Designing a minibinder against a bacterial GAF domain-containing protein

Target sequence: MRRAGGRHDWIARDCGRHSPPDRGRRRTQTRACSRSDQKTLTSKSSTYAECYDAIVAIWNDEGGASLDTIALMATISSVLANAFPHFFWTGFYRVLDGRLVVGPYIGTVGCLQIEFGRGVCGTAAARRETVIVPDVNQFPGHIACDPNSKSEIVVPVFDRDGALIAVLDVDSDRLDAFDDEDRRELERIVALFSR

Starting binder, 93 residues: MSDEEKVERLRRLLEWQAEGYEEGFVERETILEVELLEDNVYYYRSERVYKNGEVKLREFYVRLEEEDGYYVIYTLETEDYPSIPFAVIKLEQ

Structure prediction before any mutation:
Amino acid sequence: MRRAGGRHDWIARDCGRHSPPDRGRRRTQTRACSRSDQKTLTSKSSTYAECYDAIVAIWNDEGGASLDTIALMATISSVLANAFPHFFWTGFYRVLDGRLVVGPYIGTVGCLQIEFGRGVCGTAAARRETVIVPDVNQFPGHIACDPNSKSEIVVPVFDRDGALIAVLDVDSDRLDAFDDEDRRELERIVALFSR
Amino acid sequence: MSDEEKVERLRRLLEWQAEGYEEGFVERETILEVELLEDNVYYYRSERVYKNGEVKLREFYVRLEEEDGYYVIYTLETEDYPSIPFAVIKLEQ
């Protein structure tokens, strides 16, 4: 099997996933059935590119850098959660008075507050670096906010002055779901807050 | 610093980390054994009590670093997993 970003010309087609009629339409929670043969063979790189393009299009239409921060967080959470079925929790923890407080998200109710330096989110915030956890159940610092989480990536979010304003937290129901490609693509998406 | 002092230090840092677990499905986590294996590498065990009453014994190998005025606790790199930071604690003055 090829890595993400590769093409798989030898795989047979099935029903479509994404099609032109479904593009840019509504913020559906789940991918609509479309011409999925190509989408089934498509690397996650292509899916991230579609997410980025959709988010940027909304961002431009709604005021660009003047778009409300909470609105953009909600938009990013919705777009990502709809694009990746294994992202069972996607959302933000905002920095308020040196603490992380839950912001917009898609998923089950989780933790409301997290201290800097504790757990995956707190560590990513304190270090100002992305943290990838391949297996949360083998990770000593895991705060068990949802029993379905199996792997996690947390990406710090900065404003245009370089101040940490949030972390993006993505939990997957699959082990080892996140790698450097996810880090790069998610960092690129949240860089919109720095514009 | 003596080996005993190093063990006590890590135990206190881990206990601080464990206080944060009450935000989820964990009722409490108690640090049981802490053992220094070499310079800055430790083994520890803990007891995790979940809000549904389930109890699990956990054990880990970790590395403690001092970085830019902070203690940082890392998992050890294994064949399957990289070394990952999970606690960042400001050094006491």
């Amino acid at each position: 099997m090829r890595r993400a970003g590769g093409r798989h010309d030898w795989i047979a087609r099935d029903c479509g996933r994404h099609s032109p009629p479904d593009r840019g339409r509504r913020r559906t929670q789940t991918r609509a059935c479309s011409r999925s043969d190509q989408k089934t063979l498509t690397s996650k790189s292509s899916t991230y590119a579609e997410c980025y393009d959709a988010i940027v299009a909304i961002w431009n239409d709604e005021g660009g850098a003047s778009l409300d921060t909470i609105a953009l967080m909600a938009t990013i959470s919705s777009v990502l959660a709809n694009a990746f079925p294994h992202f069972f929790w996607t959302g933000f923890y905002r920095v308020l008075d040196g603490r992380l407080v839950v912001g917009p998200y898609i998923g089950t109710v989780g933790c409301l507050q997290i201290e800097f330096g504790r757990g995956v989110c707190g560590t990513a915030a304190a270090r100002r670096e992305t943290v990838i956890v391949p297996d949360v159940n083998q990770f000593p610092g895991h705060i068990a906010c949802d029993p379905n989480s199996k792997s996690e990536i947390v990406v710090p979010v900065f404003d245009r002055d370089g101040a940490l304003i949030a972390v993006l937290d993505v939990d997957s129901d699959r082990l080892d779901a996140f790698d450097d490609e996810d880090r790069r693509e998610l960092e690129r998406i949240v860089a919109l807050f720095s514009r | 610093m003596s080996d005993e002092e190093k063990v006590e230090r890590l135990r206190r840092l881990l206990e601080w980390q464990a206080e944060g677990y009450e935000e989820g499905f964990v009722e409490r986590e108690t640090i049981l054994e802490v053992e220094l294996l070499e310079d800055n590498v430790y083994y520890y065990r803990s007891e995790r009590v979940y809000k549904n009453g389930e109890v699990k014994l956990r054990e880990f190998y970790v590395r403690l670093e001092e970085e830019d005025g902070y203690y940082v606790i890392y998992t050890l790199e294994t064949e399957d997993y990289p070394s990952i930071p999970f606690a960042v604690i400001k050094l006491e003055q």

The site on the target is mostly loops. One part runs from Cys111 through Gly117 and Arg118 into a helix bearing Thr123 and Arg127. The other spans Ile132 to Pro147 and includes the nonpolar Val133, Pro134, Phe139 and Pro140. All structures and outcomes here are computed, and none has been checked by experiment. Each step edits the template, meaning the best design so far.

1. Q: The binder's loop residue Glu23 rests on target Cys111 and Gln113, and its strand residue Phe60 on target Pro140. What do E23Q and F60I do together?

A: They are predicted to impair binding and are dropped. The binder shifts, with Gln23 hydrogen-bonding to the target's Gln113 backbone and Ile60 still on Pro140. Isoleucine may cover proline less well than a flat ring does, but neither edit is tested alone.

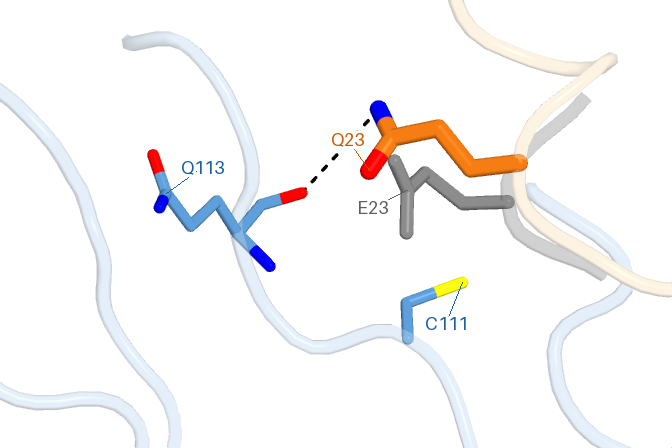
E23Q near target Cys111 and Gln113, with the old binder laid onto the new pose, the old side chain gray, the new orange and target residues blue. Throughout, dashed lines are the polar contacts of just the one model drawn; the discussion ignores those that don't recur across predictions.

2. Q: Trp16, in the binder's first helix, lies against target Gly117 and Arg118 and makes a backbone hydrogen bond to the latter. Binder Pro85, in a loop, sits on target Thr123 and Arg127. How do W16T and P85Q fare?

A: Predicted affinity falls sharply, so the template stands. Thr16 has no lasting contact, Gln85 only grazes the target helix, and the shifted binder loses its Glu19 salt bridge to Arg118. Both edits probably remove useful nonpolar packing.

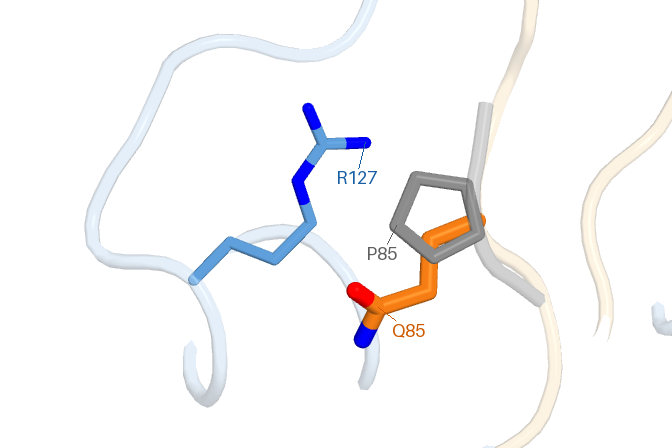
P85Q beside target Arg127, with the old binder laid onto the new pose.

3. Q: In the binder's last strand, Phe86 and Ala87 both make backbone hydrogen bonds to target Thr123, and the Phe86 ring meets target Phe139, Pro140 and Gly141. What follows from F86L with A87F?

A: The pair is expected to hurt badly and is discarded. No reliable pose emerges, so contacts cannot explain the result. Losing a ring at 86 or crowding 87 with one are both possible causes.

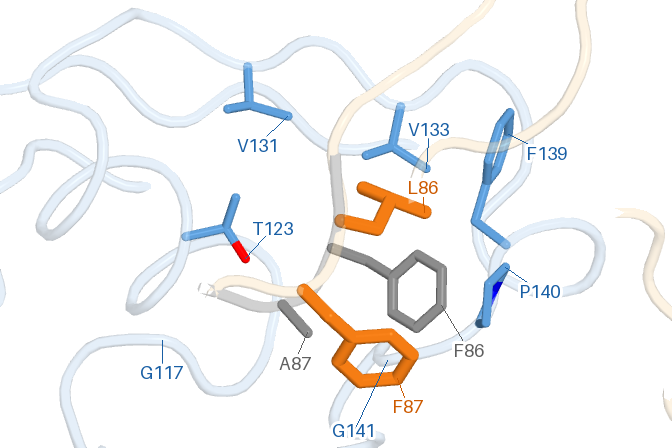
F86L and A87F with target Gly117, Thr123, Phe139 and Pro140.

4. Q: The binder's helical Tyr21 hydrogen-bonds to the target's Pro140 backbone and touches Gly141 and Ile143, while its loop residue Ile84 leans on target Phe139. What happens with Y21E and I84R?

A: Predicted affinity falls, and neither edit is kept. Arg84 retains Phe139 and bonds to the target's Ile132 backbone, but Glu21 hardly reaches the target. The new bond may not repay the loss of tyrosine's ring and hydroxyl.

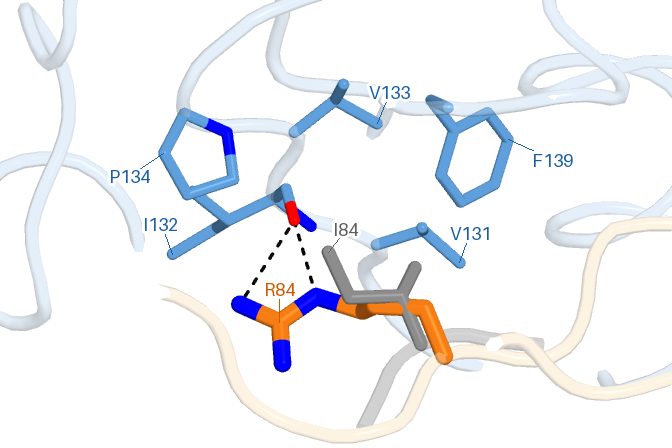
I84R near target Ile132, Val133 and Phe139.

5. Q: Arg58, on the binder's third strand, hydrogen-bonds to the target's Phe139 backbone, and binder Pro85 contacts target Thr123 and Arg127. What is the effect of R58S and P85S?

A: They are predicted to impair binding severely and are set aside. Ser58 loses steady contact, Ser85 merely brushes the target, and binder Tyr21 loses its bond to Pro140. Serine seems too short to replace arginine and may pack less well than proline.

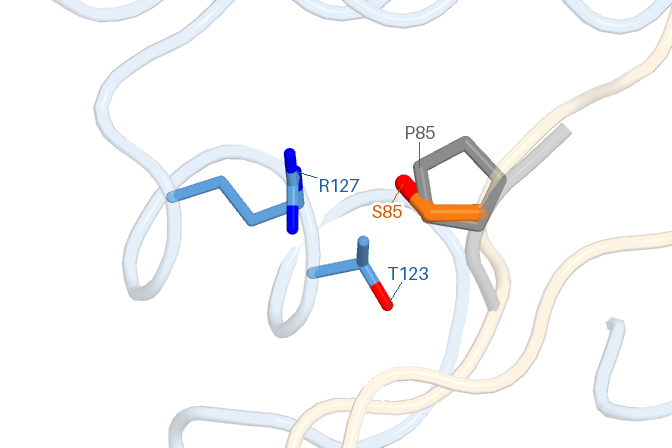
P85S facing target Thr123 and Arg127.

6. Q: The binder's loop residue Phe25 shares a backbone-to-backbone hydrogen bond with target Ala144 and touches Cys145 and Pro147. What does F25L do?

A: Predicted affinity rises, and F25L enters the template. Leu25 keeps the bond and lies along the whole target stretch from Ala144 to Pro147, while binder Phe60 gains target Gln138. A branched side chain apparently fits this loop better than a broad ring.

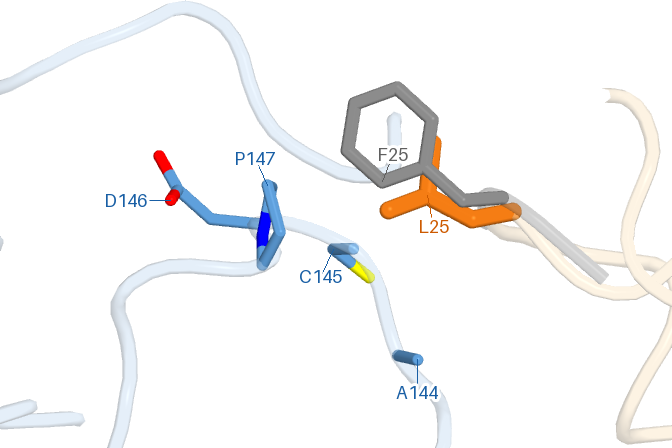
F25L against target Ala144, Cys145, Asp146 and Pro147.

7. Q: Tyr81, in a binder loop, covers target Pro134, Asp135 and Gln138. How does Y81G fare?

A: It is expected to hurt greatly and is not kept. Gly81 holds no stable contact, the binder moves, and its Arg48 loses a hydrogen bond to the target's His142 backbone. Glycine removes the packing surface and may also loosen the loop.

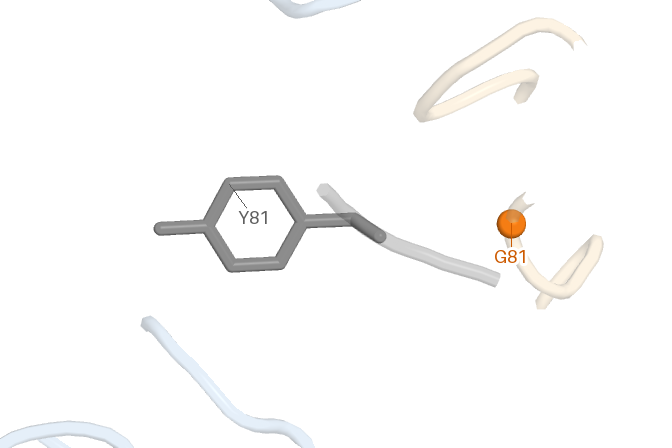
Y81G, with the old binder laid onto the new pose and no target residue close enough to draw.

8. Q: In the current template, binder Ala87 only skims target Gly117 and Thr123. What comes of A87P?

A: Predicted affinity drops steeply, so alanine stays. Pro87 skims the same residues, but the binder repositions, losing the Thr123 contacts of its Pro85 and Phe86 and the Glu19 salt bridge to target Arg118. Proline restricts the backbone and lacks an amide hydrogen, so it probably distorts this strand.

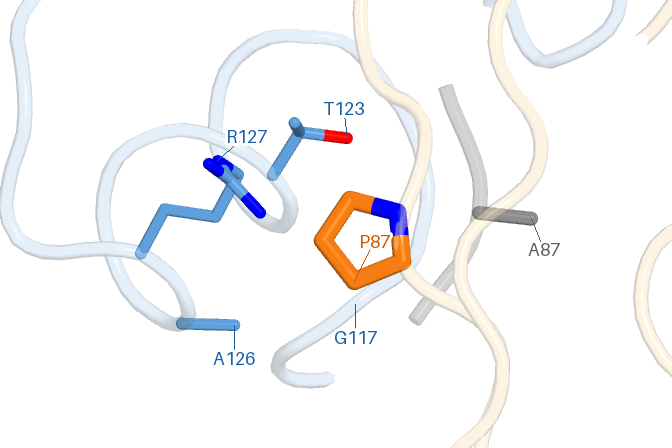
A87P near target Gly117, Thr123 and Arg127, with the old binder laid onto the new pose.

9. Q: Binder Pro85 nestles against target Thr123 and Arg127. What does P85W change?

A: A large fall in predicted affinity leaves the template as it is. Trp85 keeps both partners and adds target Glu129 and Val131, yet the binder shifts and its Tyr74 loses a hydrogen bond to Arg127. Proline's compact, rigid shape may matter more than extra reach.

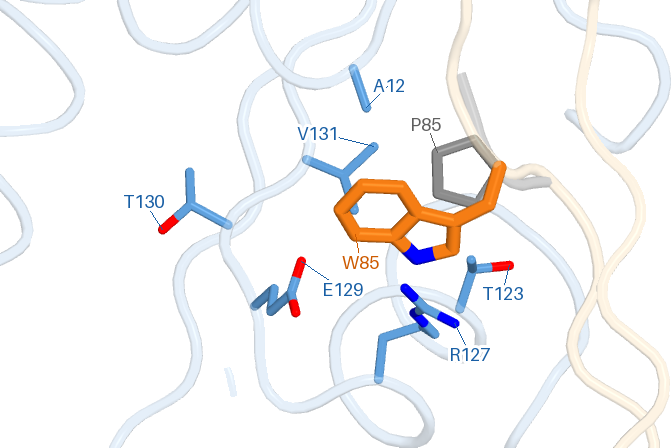
P85W among target Thr123, Arg127, Glu129 and Val131, with the old binder laid onto the new pose.

10. Q: Binder Tyr81 lies on target Pro134, Asp135 and Gln138. What happens when Y81F removes its hydroxyl?

A: Predicted binding is about the same, and the template keeps tyrosine. Phe81 holds those contacts and also meets target Val133 and Phe139. Set beside the glycine result, this suggests that bulk matters here and the hydroxyl is dispensable.

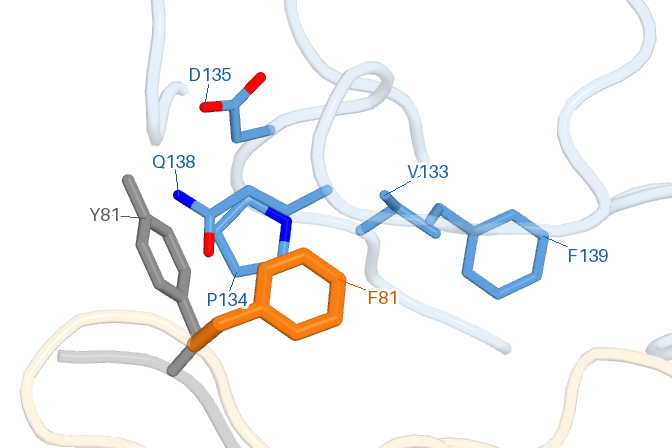
Y81F with target Val133, Pro134, Asp135, Gln138 and Phe139, the old binder laid onto the new pose.

11. Q: Binder Glu23 now only brushes target Cys111, Gln113 and Ile143, while binder Ile84 touches target Phe139. How do E23Q and I84L fare?

A: Together they are predicted to improve binding, and both join the template. Gln23 settles on Cys111 and Ile143, and Leu84 spans target Val133 and Phe139. Binder Gln17 gains a hydrogen bond to the target's Gly117 backbone, and binder Tyr21 comes to rest on Pro140. A neutral amide may suit nonpolar neighbours better, and leucine may fill its patch better, but the credit cannot be divided.

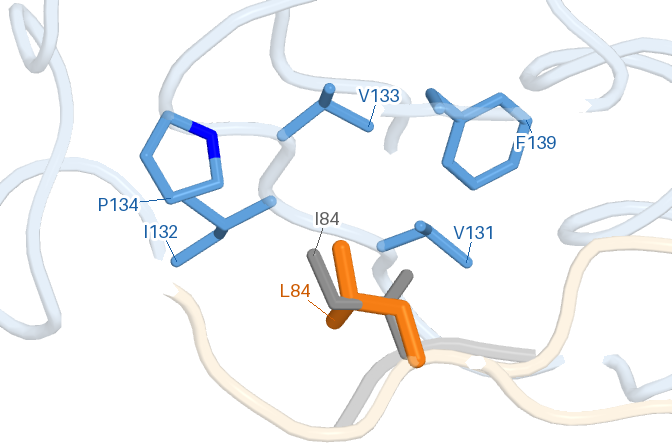
I84L beside target Val133, Pro134 and Phe139.

12. Q: The binder's loop residue Asn40 has no steady partner on the target, and its Ala87 lightly touches target Gly117 and Thr123. What do N40G and A87L do?

A: They are expected to hurt and are dropped. Gly40 makes no lasting contact, and Leu87 adds only a faint touch on target Arg118. Binder Gln23 changes partners, while the new Gln17 bond and Tyr21 packing disappear. Bulk at 87 may unsettle the fit, though glycine could contribute.

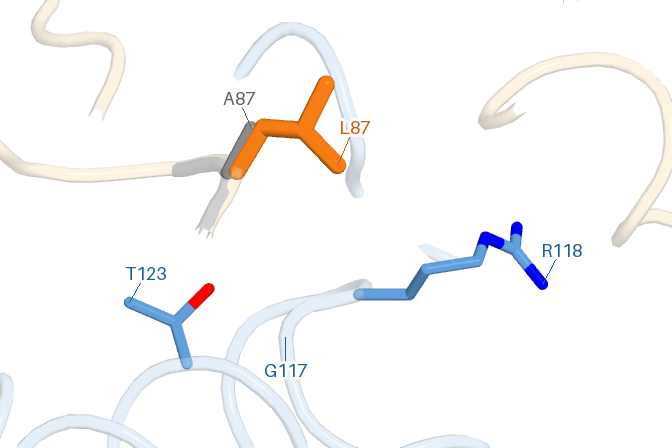
A87L near target Gly117, Arg118 and Thr123.

13. Q: Binder Tyr81 covers target Pro134, Asp135 and Gln138, and now hydrogen-bonds to the Asp135 and Phe139 backbones. Its loop neighbour Ser83 has no regular target contact. What results from Y81M and S83E?

A: Predicted affinity holds roughly level, and the template is unchanged. Met81 loses the bonds but lies against all of those target residues, while Glu83 stays unengaged. A long nonpolar side chain can apparently stand in for the ring here.

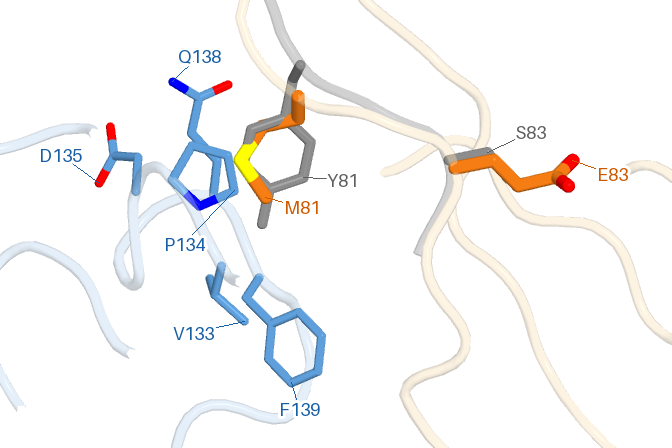
Y81M and S83E with target Pro134, Asp135, Gln138 and Phe139.

14. Q: Binder Leu25 lines target Ala144 to Pro147, and binder Arg58 rests on target Pro140 and bonds to the Phe139 and Pro140 backbones. What about L25N with R58K?

A: The pair is predicted to impair binding greatly and is discarded. Asn25 keeps its backbone bond but touches only Ala144, and Lys58 just grazes target Asn137. Asparagine is probably too polar for this surface, and lysine may be unable to copy arginine's forked hydrogen bonding. Either loss could dominate.

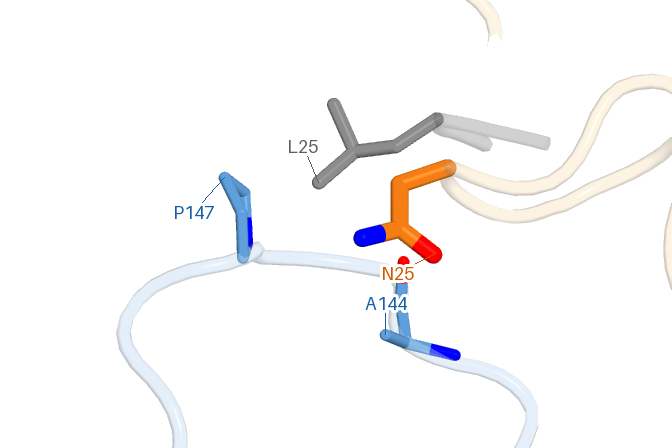
L25N beside target Ala144 and Pro147, with the old binder laid onto the new pose.

15. Q: Binder Tyr81 packs and hydrogen-bonds along the target's Pro134 to Phe139 stretch, while binder Ala87 skims target Gly117 and Thr123. How do Y81M and A87L combine?

A: Predicted affinity falls a long way, and neither is kept. Met81 touches Pro134, Asp135 and Gln138 without bonding, and Leu87 scarcely engages. The binder's Gln17 bond and Tyr21 packing on target Pro140 vanish as in step 12, casting suspicion on the shared A87L. Losing tyrosine's bonds may add to the cost.

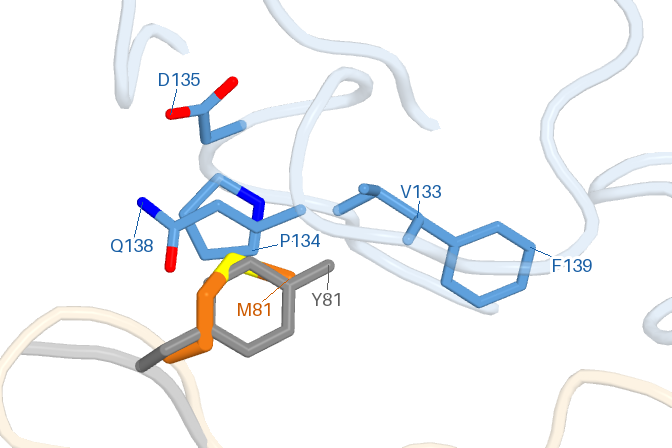
Y81M near target Pro134, Asp135 and Gln138.

16. Q: Binder Phe60 contacts target Gln138 and Pro140, and binder Tyr81 has its packing and bonds around target Asp135. What do F60Y and Y81M do?

A: They are expected to hurt, so the template stands. Tyr60 keeps Pro140 but loses Gln138, while Met81 packs as in step 13. Since methionine is tolerated in that step, the added hydroxyl at 60 is the likelier cause, though it is not isolated.

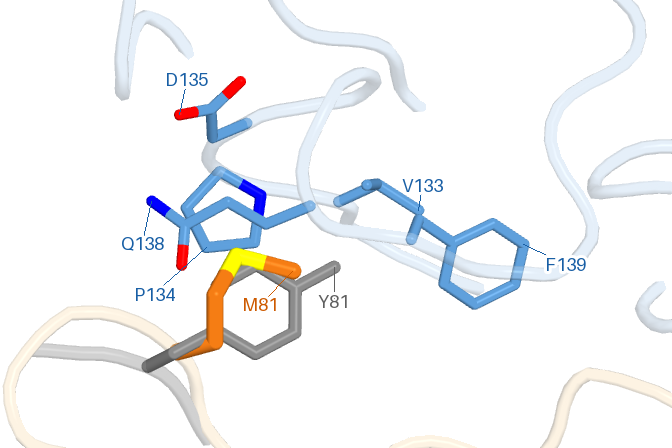
Y81M against target Pro134, Asp135, Gln138 and Phe139.

The best design carries F25L, E23Q and I84L, and is predicted to bind far better than the start.

Final sequence: MSDEEKVERLRRLLEWQAEGYEQGLVERETILEVELLEDNVYYYRSERVYKNGEVKLREFYVRLEEEDGYYVIYTLETEDYPSLPFAVIKLEQ

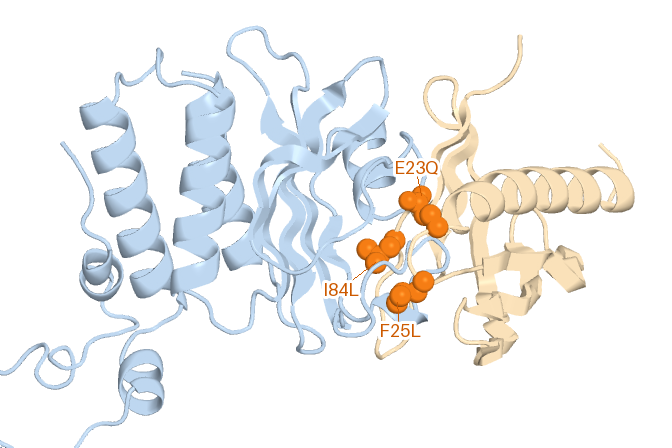
The whole final complex, with the target pale blue, the binder pale orange and side chains that differ from the start as orange spheres.

The predictions favor a binder that lays well-fitted nonpolar side chains along the target's Val133 to Pro147 stretch. Single edits give the clearest guidance: leucine over phenylalanine at binder position 25, and a large side chain at 81, where tyrosine and phenylalanine do about equally well. Paired edits give less certain support to the binder's Tyr21, Phe60, Leu84 and Phe86 around target Phe139 and Pro140, to its Arg58 for hydrogen bonds to their backbone, and to its neutral Gln23 beside target Cys111 and Ile143.

From target Gly117 to Arg127, the predictions favor keeping the binder's Trp16, its rigid Pro85 and its small Ala87. The modelled interface also includes backbone bonds from binder Phe86 and Val88, polar contacts from binder Glu67 and Tyr74 to target Arg127, and a bond from binder Arg48 to target His142, though of these only Phe86 is edited.

They disfavor glycine at binder position 81, tryptophan at 85 and proline at 87. Bulky residues at 87, shorter ones at 58 and small polar replacements for the nonpolar packing residues are probably best avoided too.